Student: The target is glutamate 5-kinase from Acinetobacter sp. Ver3, possibly just one domain of it: MKNKIQSKLAKALDSKLIDATHPFSCTRIISSGRWNPIAGQYENQETETYTGRGILFGNYLKDLSKPSDYLVDDCKSIVLQNEVTAEPKIGDVWGTPKGDFRVINVSPDAADATWLVQIRKVTV

The starting nanobody is: QVQLQESGGGLVQAGDSLRLSCTTSGSTFSYFSMGWFRQAPGEEREFGASITSDGKTEYADSVKGRFTISRDNAKNTVYLQMNSLKAEDTAVYYCAATLSRRLRSPLYYVYWGQGTQVTVSS

The predicted pose of the binder on its target:
Amino acid sequence: MKNKIQSKLAKALDSKLIDATHPFSCTRIISSGRWNPIAGQYENQETETYTGRGILFGNYLKDLSKPSDYLVDDCKSIVLQNEVTAEPKIGDVWGTPKGDFRVINVSPDAADATWLVQIRKVTV
Amino acid sequence: QVQLQESGGGLVQAGDSLRLSCTTSGSTFSYFSMGWFRQAPGEEREFGASITSDGKTEYADSVKGRFTISRDNAKNTVYLQMNSLKAEDTAVYYCAATLSRRLRSPLYYVYWGQGTQVTVSS
């Protein structure tokens, strides 16, 4: 059942939903070495990267219950678990076509086929 | 999934010009910022140039004025025109793609090509 849902949604993202489908990328910093004041950056940073796609820019305005940590401009993202190459975590920053967004909350759907992700625009 | 393939590398003499190409697969090329990085043996990957999805460019000081990055979204291709090549430009050149706004750091690029060798003899 999970694989059929993922396959049908993936096909929809490639066709009927293509105009609403956007990619995202994330680099998560695992550890940082020493600050290098000459280069203006940390040395020897260890990272994990992942990518995915989905319907990234929905809203919560019609939801009967808002998330507990909620701002009106937060986006509701639906992304396929089998297409995201690592599990999203709270605090991750997603690069998207509309700028950088921070992950505020992550939960699976009932079928464990997608991640439901609350994201918030990074303005700084 | 995005795949990147560089081409156009080779052996040239100092002062020569060379144009690198990077072709992408996938329908989402127009969303990505693209970068060219280079790596000499025993060194870390070094930023060369980047271009945003809407065409804004940035260059490392070492190549500014000599290298020009451009993109053709209709052909899913990014180019690096390298003029007035010097021996110190010898490296493997990598094309990379990201959605991050941090274009100078290789850590924020999530798709990479295999690289193409550029060798500049004196």

How does it sit?

Tutor: Mostly through its CDR3 loop, with each chain numbered sequentially rather than by an antibody scheme. Binder Leu99 nestles against target residues 23–25 and 95–97, while binder Leu107, Tyr108, Val110 and Tyr111 cover threonine-rich strands. In CDR1, Tyr31 and Phe32 meet target Pro23. Every structure and binding outcome here is a prediction from a modelled interface, not a measurement.

Student: What does Leu107→His/Val110→Glu do?

Tutor: Leu107 touches target Gln45 and Thr47 and makes a backbone hydrogen bond to Thr27; Val110 covers target Ser25, Thr49 and Thr51. The modelled interaction gets much weaker, and no reliable pose emerges. Burying a charge against neutral side chains may be costly.

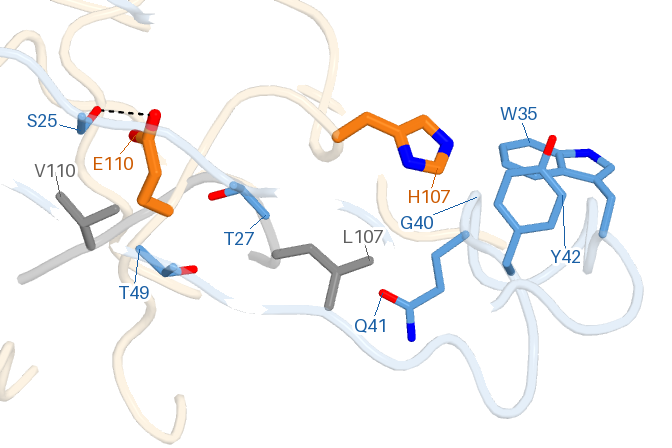
Leu107→His/Val110→Glu is shown with old side chains gray, new ones orange, and target residues, including Ser25, Thr27 and Thr49, blue. These views use one predicted model apiece and draw its polar contacts as dashes; the text follows the consensus of the predictions, so the two can differ.

Student: And Ser100→Ala/Tyr108→His?

Tutor: Ser100 grazes target Ser25, Gly95 and Asp100, and Tyr108 rests on target Thr27. Predicted affinity falls sharply, leaving the binder's placement uncertain. Histidine's smaller ring may cover that threonine poorly.

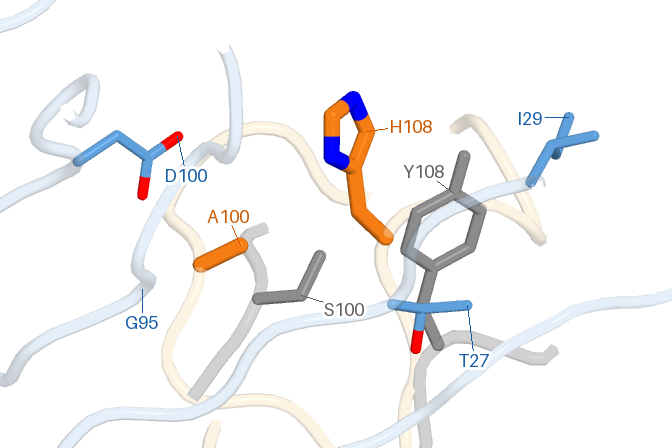
Ser100→Ala/Tyr108→His appears with target Thr27, Ile29, Gly95 and Asp100.

Student: What about Tyr31→Asp/Tyr108→Lys?

Tutor: Tyr31 lies against target His22, Pro23 and Pro97, and Tyr108 against target Thr27. The pair is computed to be highly unfavorable, with no dependable pose. Aromatic rings stack well on prolines, which aspartate probably cannot imitate.

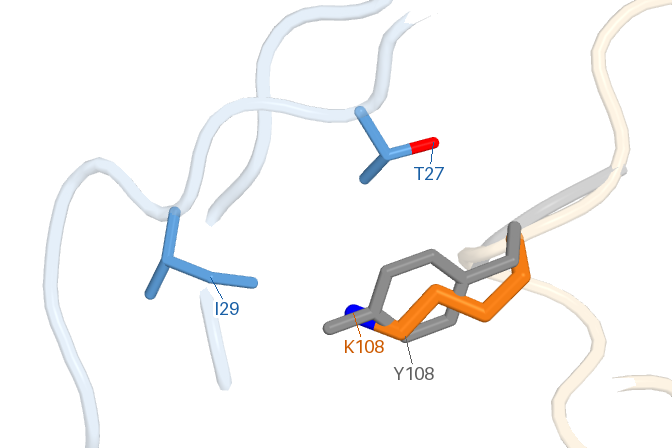
Tyr108→Lys is overlaid on the parent's pose beside target Thr27 and Ile29.

Student: How does Phe32→Met/Tyr108→Asn fare?

Tutor: The old rings touch target Pro23 and Thr27, respectively. The modelled interface deteriorates badly, and its contacts cannot be trusted. Both replacements give up a flat packing surface, so either could be responsible.

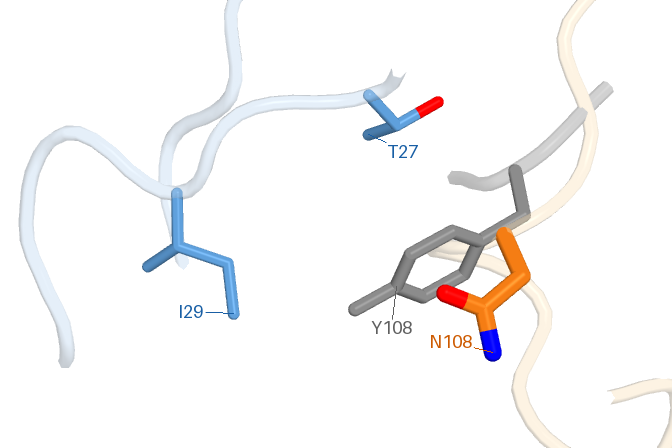
Tyr108→Asn is drawn near target Thr27 and Ile29.

Student: What happens with Leu99→Val/Leu107→Thr?

Tutor: Leu99 contacts target Pro23, Phe24, Ser25, Gly95, Thr96 and Pro97, with a backbone hydrogen bond to Ser25; Leu107 meets target Thr27, Gln45 and Thr47. This variant is predicted to be strongly deleterious and has no clear pose. Valine may be too short to fill Leu99's site, and threonine offers less nonpolar surface.

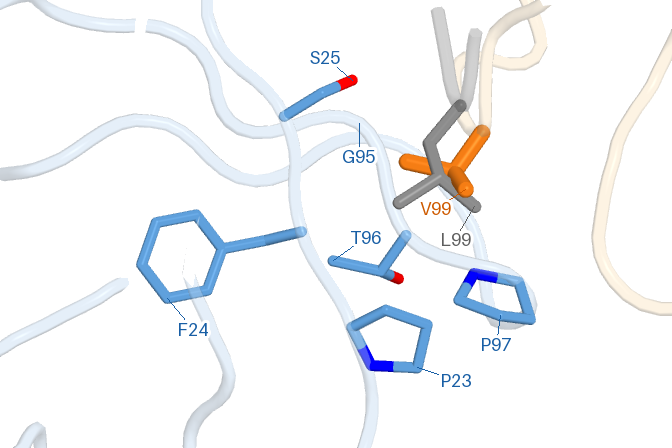
Leu99→Val is shown among target Pro23, Phe24, Ser25, Gly95, Thr96 and Pro97.

Student: And Thr28→Arg/Ser100→Arg?

Tutor: Thr28 has no lasting contact, and Ser100 only brushes target Ser25, Gly95 and Asp100. Predicted affinity rises, making this the parent. Arg28 hydrogen-bonds to the backbone of target Ile18 and Thr21. Arg100 lies along target Val93 and Gly95 and forms a salt bridge with target Asp100, though binder Leu99 loses target Pro97. Arginine's length plausibly reaches partners the short residues cannot, but the two contributions are not separated.

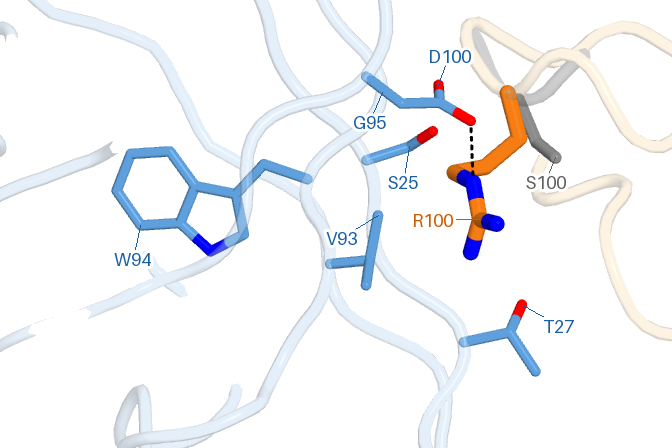
Ser100→Arg appears with target Val93, Gly95 and Asp100.

Student: What does Leu107→His/Tyr108→Ser do?

Tutor: Both old residues meet target Thr27, and Leu107 also covers target Gln45 and Thr47. The modelled interaction becomes far weaker, without a settled pose. Stripping nonpolar surface from adjacent positions may loosen this stretch of CDR3.

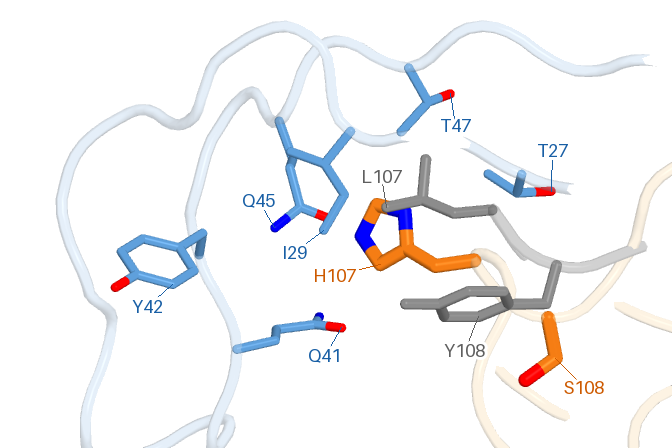
Leu107→His/Tyr108→Ser is drawn with target Thr27, Ile29, Gln45 and Thr47.

Student: How about Arg100→Ser/Tyr108→Arg?

Tutor: Arg100 pairs with target Asp100, while Tyr108 leans on target Thr27. Predicted affinity falls steeply, and the pose is unresolved. Serine cannot keep the salt bridge, and arginine at 108 apparently does not compensate.

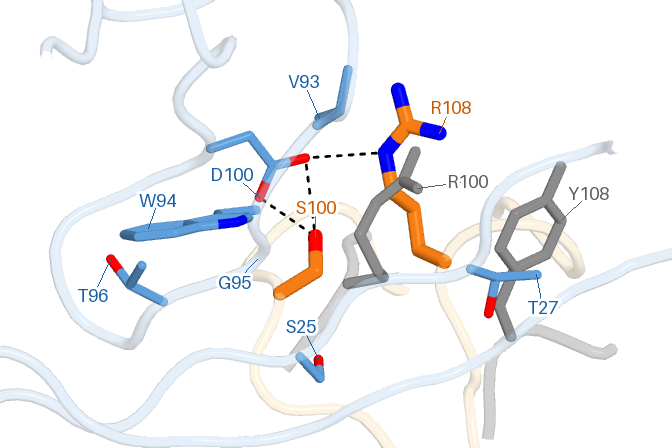
Arg100→Ser/Tyr108→Arg is shown with target Thr27, Val93, Gly95 and Asp100.

Student: And Arg28→Ala/Thr98→Ile?

Tutor: Arg28 bonds to the target backbone at Ile18 and Thr21; Thr98 skims target Ser25. The combination is computed to be very unfavorable and yields no credible placement. Alanine cannot make arginine's side-chain hydrogen bonds, and isoleucine might crowd the base of CDR3.

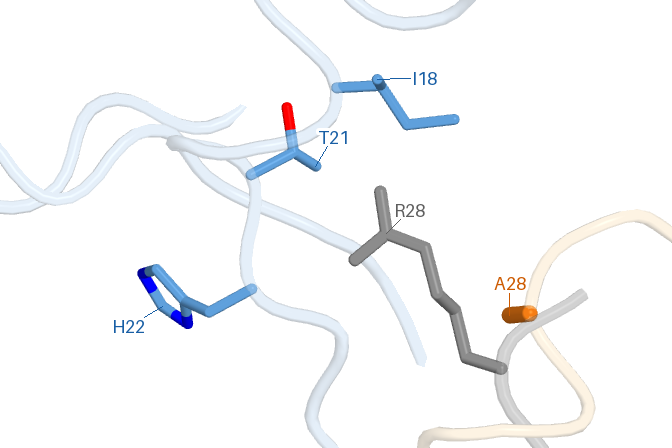
Arg28→Ala appears beside target Ile18, Thr21 and His22.

Student: What comes of Tyr108→Arg/Tyr111→Gln?

Tutor: These tyrosines sit on target Thr27 and Thr51, respectively. The modelled interface deteriorates severely, with no reliable geometry. Flexible polar chains may cover threonine methyl groups less well than rings do.

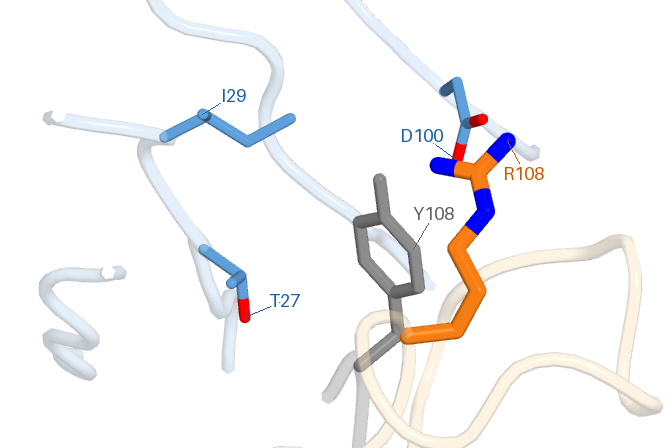
Tyr108→Arg is drawn with target Thr27, Ile29 and Asp100.

Student: What about Phe32→Leu/Tyr111→Ala?

Tutor: In this parent Phe32 has no persistent target contact, while Tyr111 touches target Thr51. The pair is predicted to be highly deleterious, and the binder finds no definite position. Alanine probably leaves that threonine uncovered.

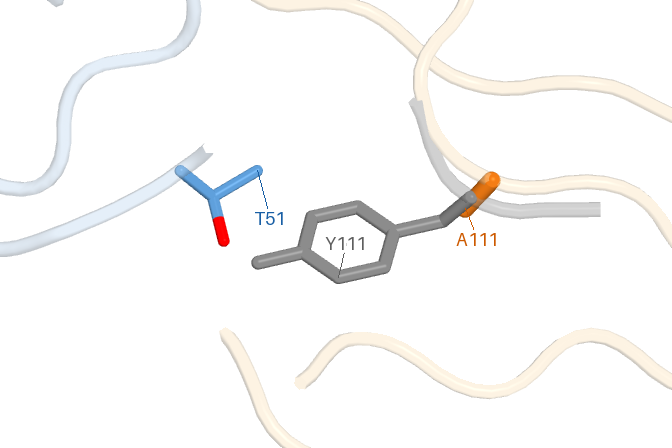
Tyr111→Ala is shown beside target Thr51.

Student: And Phe32→His/Thr98→Ser?

Tutor: Between them, the old residues offer only Thr98's light touch on target Ser25. The modelled interaction gets much weaker, with no trustworthy pose. The contacts do not explain this; perhaps these residues support the binder's own loops.

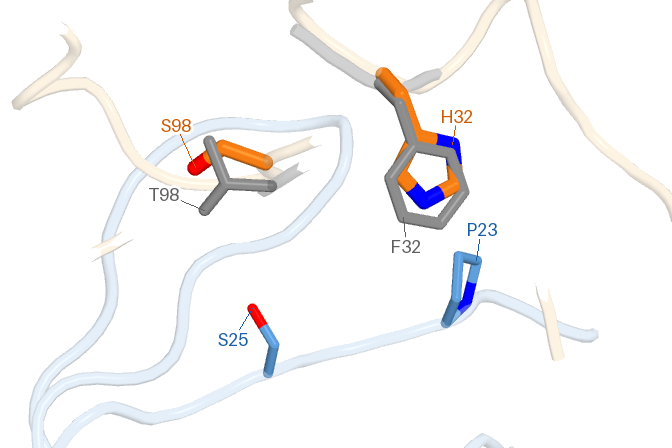
Phe32→His/Thr98→Ser appears with target Pro23 and Ser25.

Student: How does Leu99→Ile/Tyr108→Phe fare?

Tutor: Leu99 sits against target residues 23–25, Gly95 and Thr96, and Tyr108 against target Thr27. Predicted affinity falls a long way, and the pose is uncertain. Both replacements are conservative, but isoleucine, like valine, branches near the backbone and may fit poorly. The lost tyrosine hydroxyl could also matter.

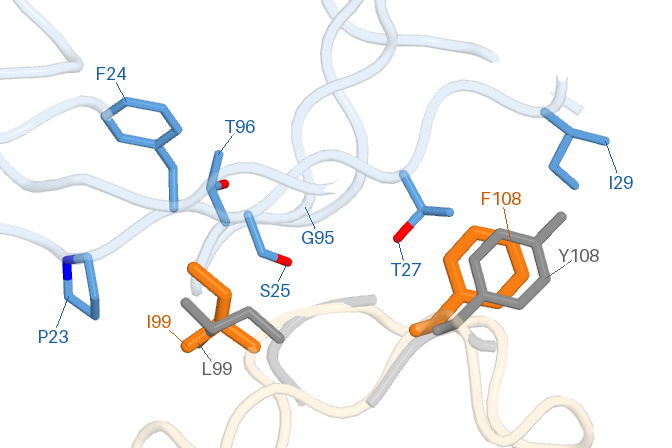
Leu99→Ile/Tyr108→Phe is drawn with target Pro23, Phe24, Ser25, Thr27 and Gly95.

Student: What does Leu107→Val/Tyr111→Trp do?

Tutor: Leu107 covers target Gln45 and Thr47 and bonds through its backbone to Thr27; Tyr111 rests on target Thr51. The modelled interface improves, and this variant becomes the parent. Val107 keeps those contacts and adds packing against target Thr27, while Trp111 spans target Ser25 and Thr51.

Elsewhere, binder Arg45 gains a backbone hydrogen bond to target Gln41, Tyr108 reaches target Ile29, and Leu99 trades packing against target Ser25 for Pro97. A compact side chain and a broader ring may together seat the loop better.

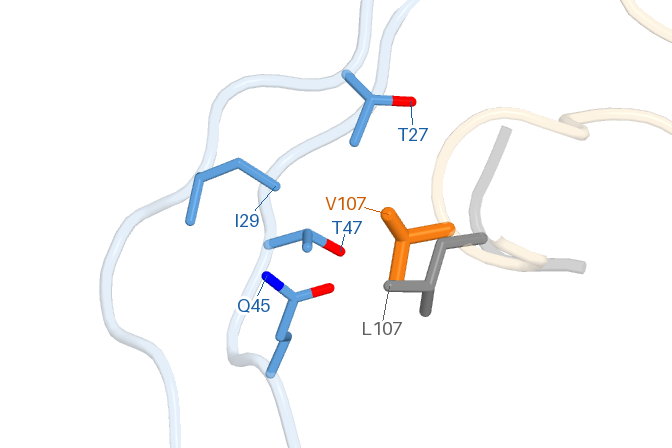
Leu107→Val is shown with target Thr27, Ile29, Gln45 and Thr47.

Student: And Arg104→His/Val107→Gln?

Tutor: Arg104 grazes target Gln41, and Val107 contacts target Thr27, Gln45 and Thr47. This is computed to be strongly unfavorable. His104 makes no stable contact, while Gln107 stays on target Thr27 and Thr47 and hydrogen-bonds to Gln45. Leu99 regains its packing and backbone bond with target Ser25, but binder Arg45, Leu99 and Tyr108 lose target Gln41, Pro97 and Ile29, respectively. The new bonds seemingly cannot pay for the altered seating.

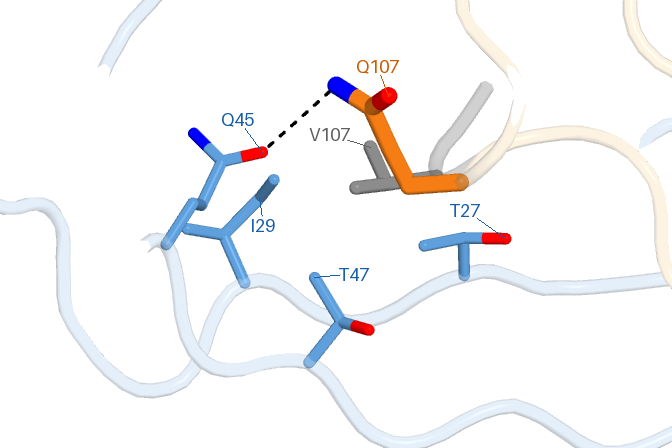
Val107→Gln appears with target Thr27, Ile29, Gln45 and Thr47.

Student: What about Arg28→Tyr/Val107→Tyr?

Tutor: Arg28 now only brushes target Ile18 and residues 21–23; Val107 meets target Thr27, Gln45 and Thr47. Predicted affinity falls. Tyr28 rests on target Pro23, and Tyr107 bonds to the backbone of target Gln45, keeping the bond to Thr27 but not the packing there. Leu99 again shifts from target Pro97 to Ser25, and binder Arg45 and Arg101 lose hydrogen bonds to target Gln41 and Thr96, respectively. The bulk at 107 may displace the loop.

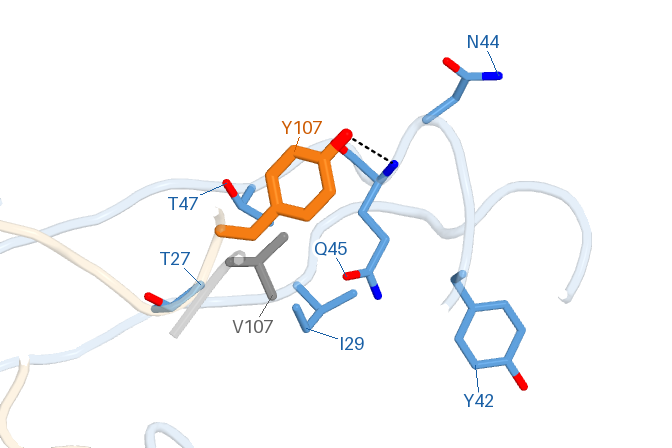
Val107→Tyr is drawn with target Thr27, Ile29, Gln45 and Thr47.

Student: Which design is best overall?

Tutor: The one carrying Thr28→Arg/Ser100→Arg/Leu107→Val/Tyr111→Trp, whose modelled interaction is far stronger than the starting design's and whose pose is predicted with confidence: QVQLQESGGGLVQAGDSLRLSCTTSGSRFSYFSMGWFRQAPGEEREFGASITSDGKTEYADSVKGRFTISRDNAKNTVYLQMNSLKAEDTAVYYCAATLRRRLRSPVYYVWWGQGTQVTVSS

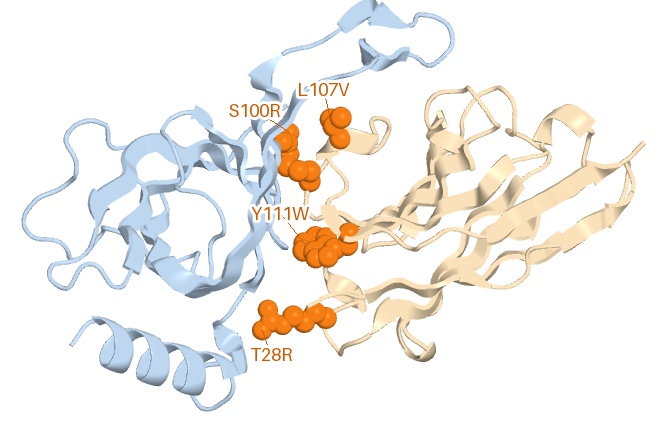
The final complex shows the target in pale blue and the binder in pale orange, with the replaced side chains as orange spheres.

Student: So what does this target want from a binder?

Tutor: The predictions favor a CDR3 that lays nonpolar and aromatic side chains over the target's strands. That means leucine at 99 against target Pro23, Phe24 and residues 95–97, compact valine at 107 and tyrosine at 108 around target Thr27, and valine at 110 with tryptophan at 111 over target Ser25 and Thr51. They also favor a long, positive residue at 100 to pair with target Asp100. Binder Arg101 adds hydrogen bonds nearby, and Tyr31 covers target His22, Pro23 and Pro97, while Arg28's direct role is less certain.

They disfavor variants that put valine or isoleucine at 99, polar or bulky residues at 107, anything tried in place of Tyr108, negative charge at 31 or 110, or a nonaromatic residue at 111, as well as those disturbing binder Phe32 or Thr98. Because the replacements all come in pairs, each single-position preference remains an inference.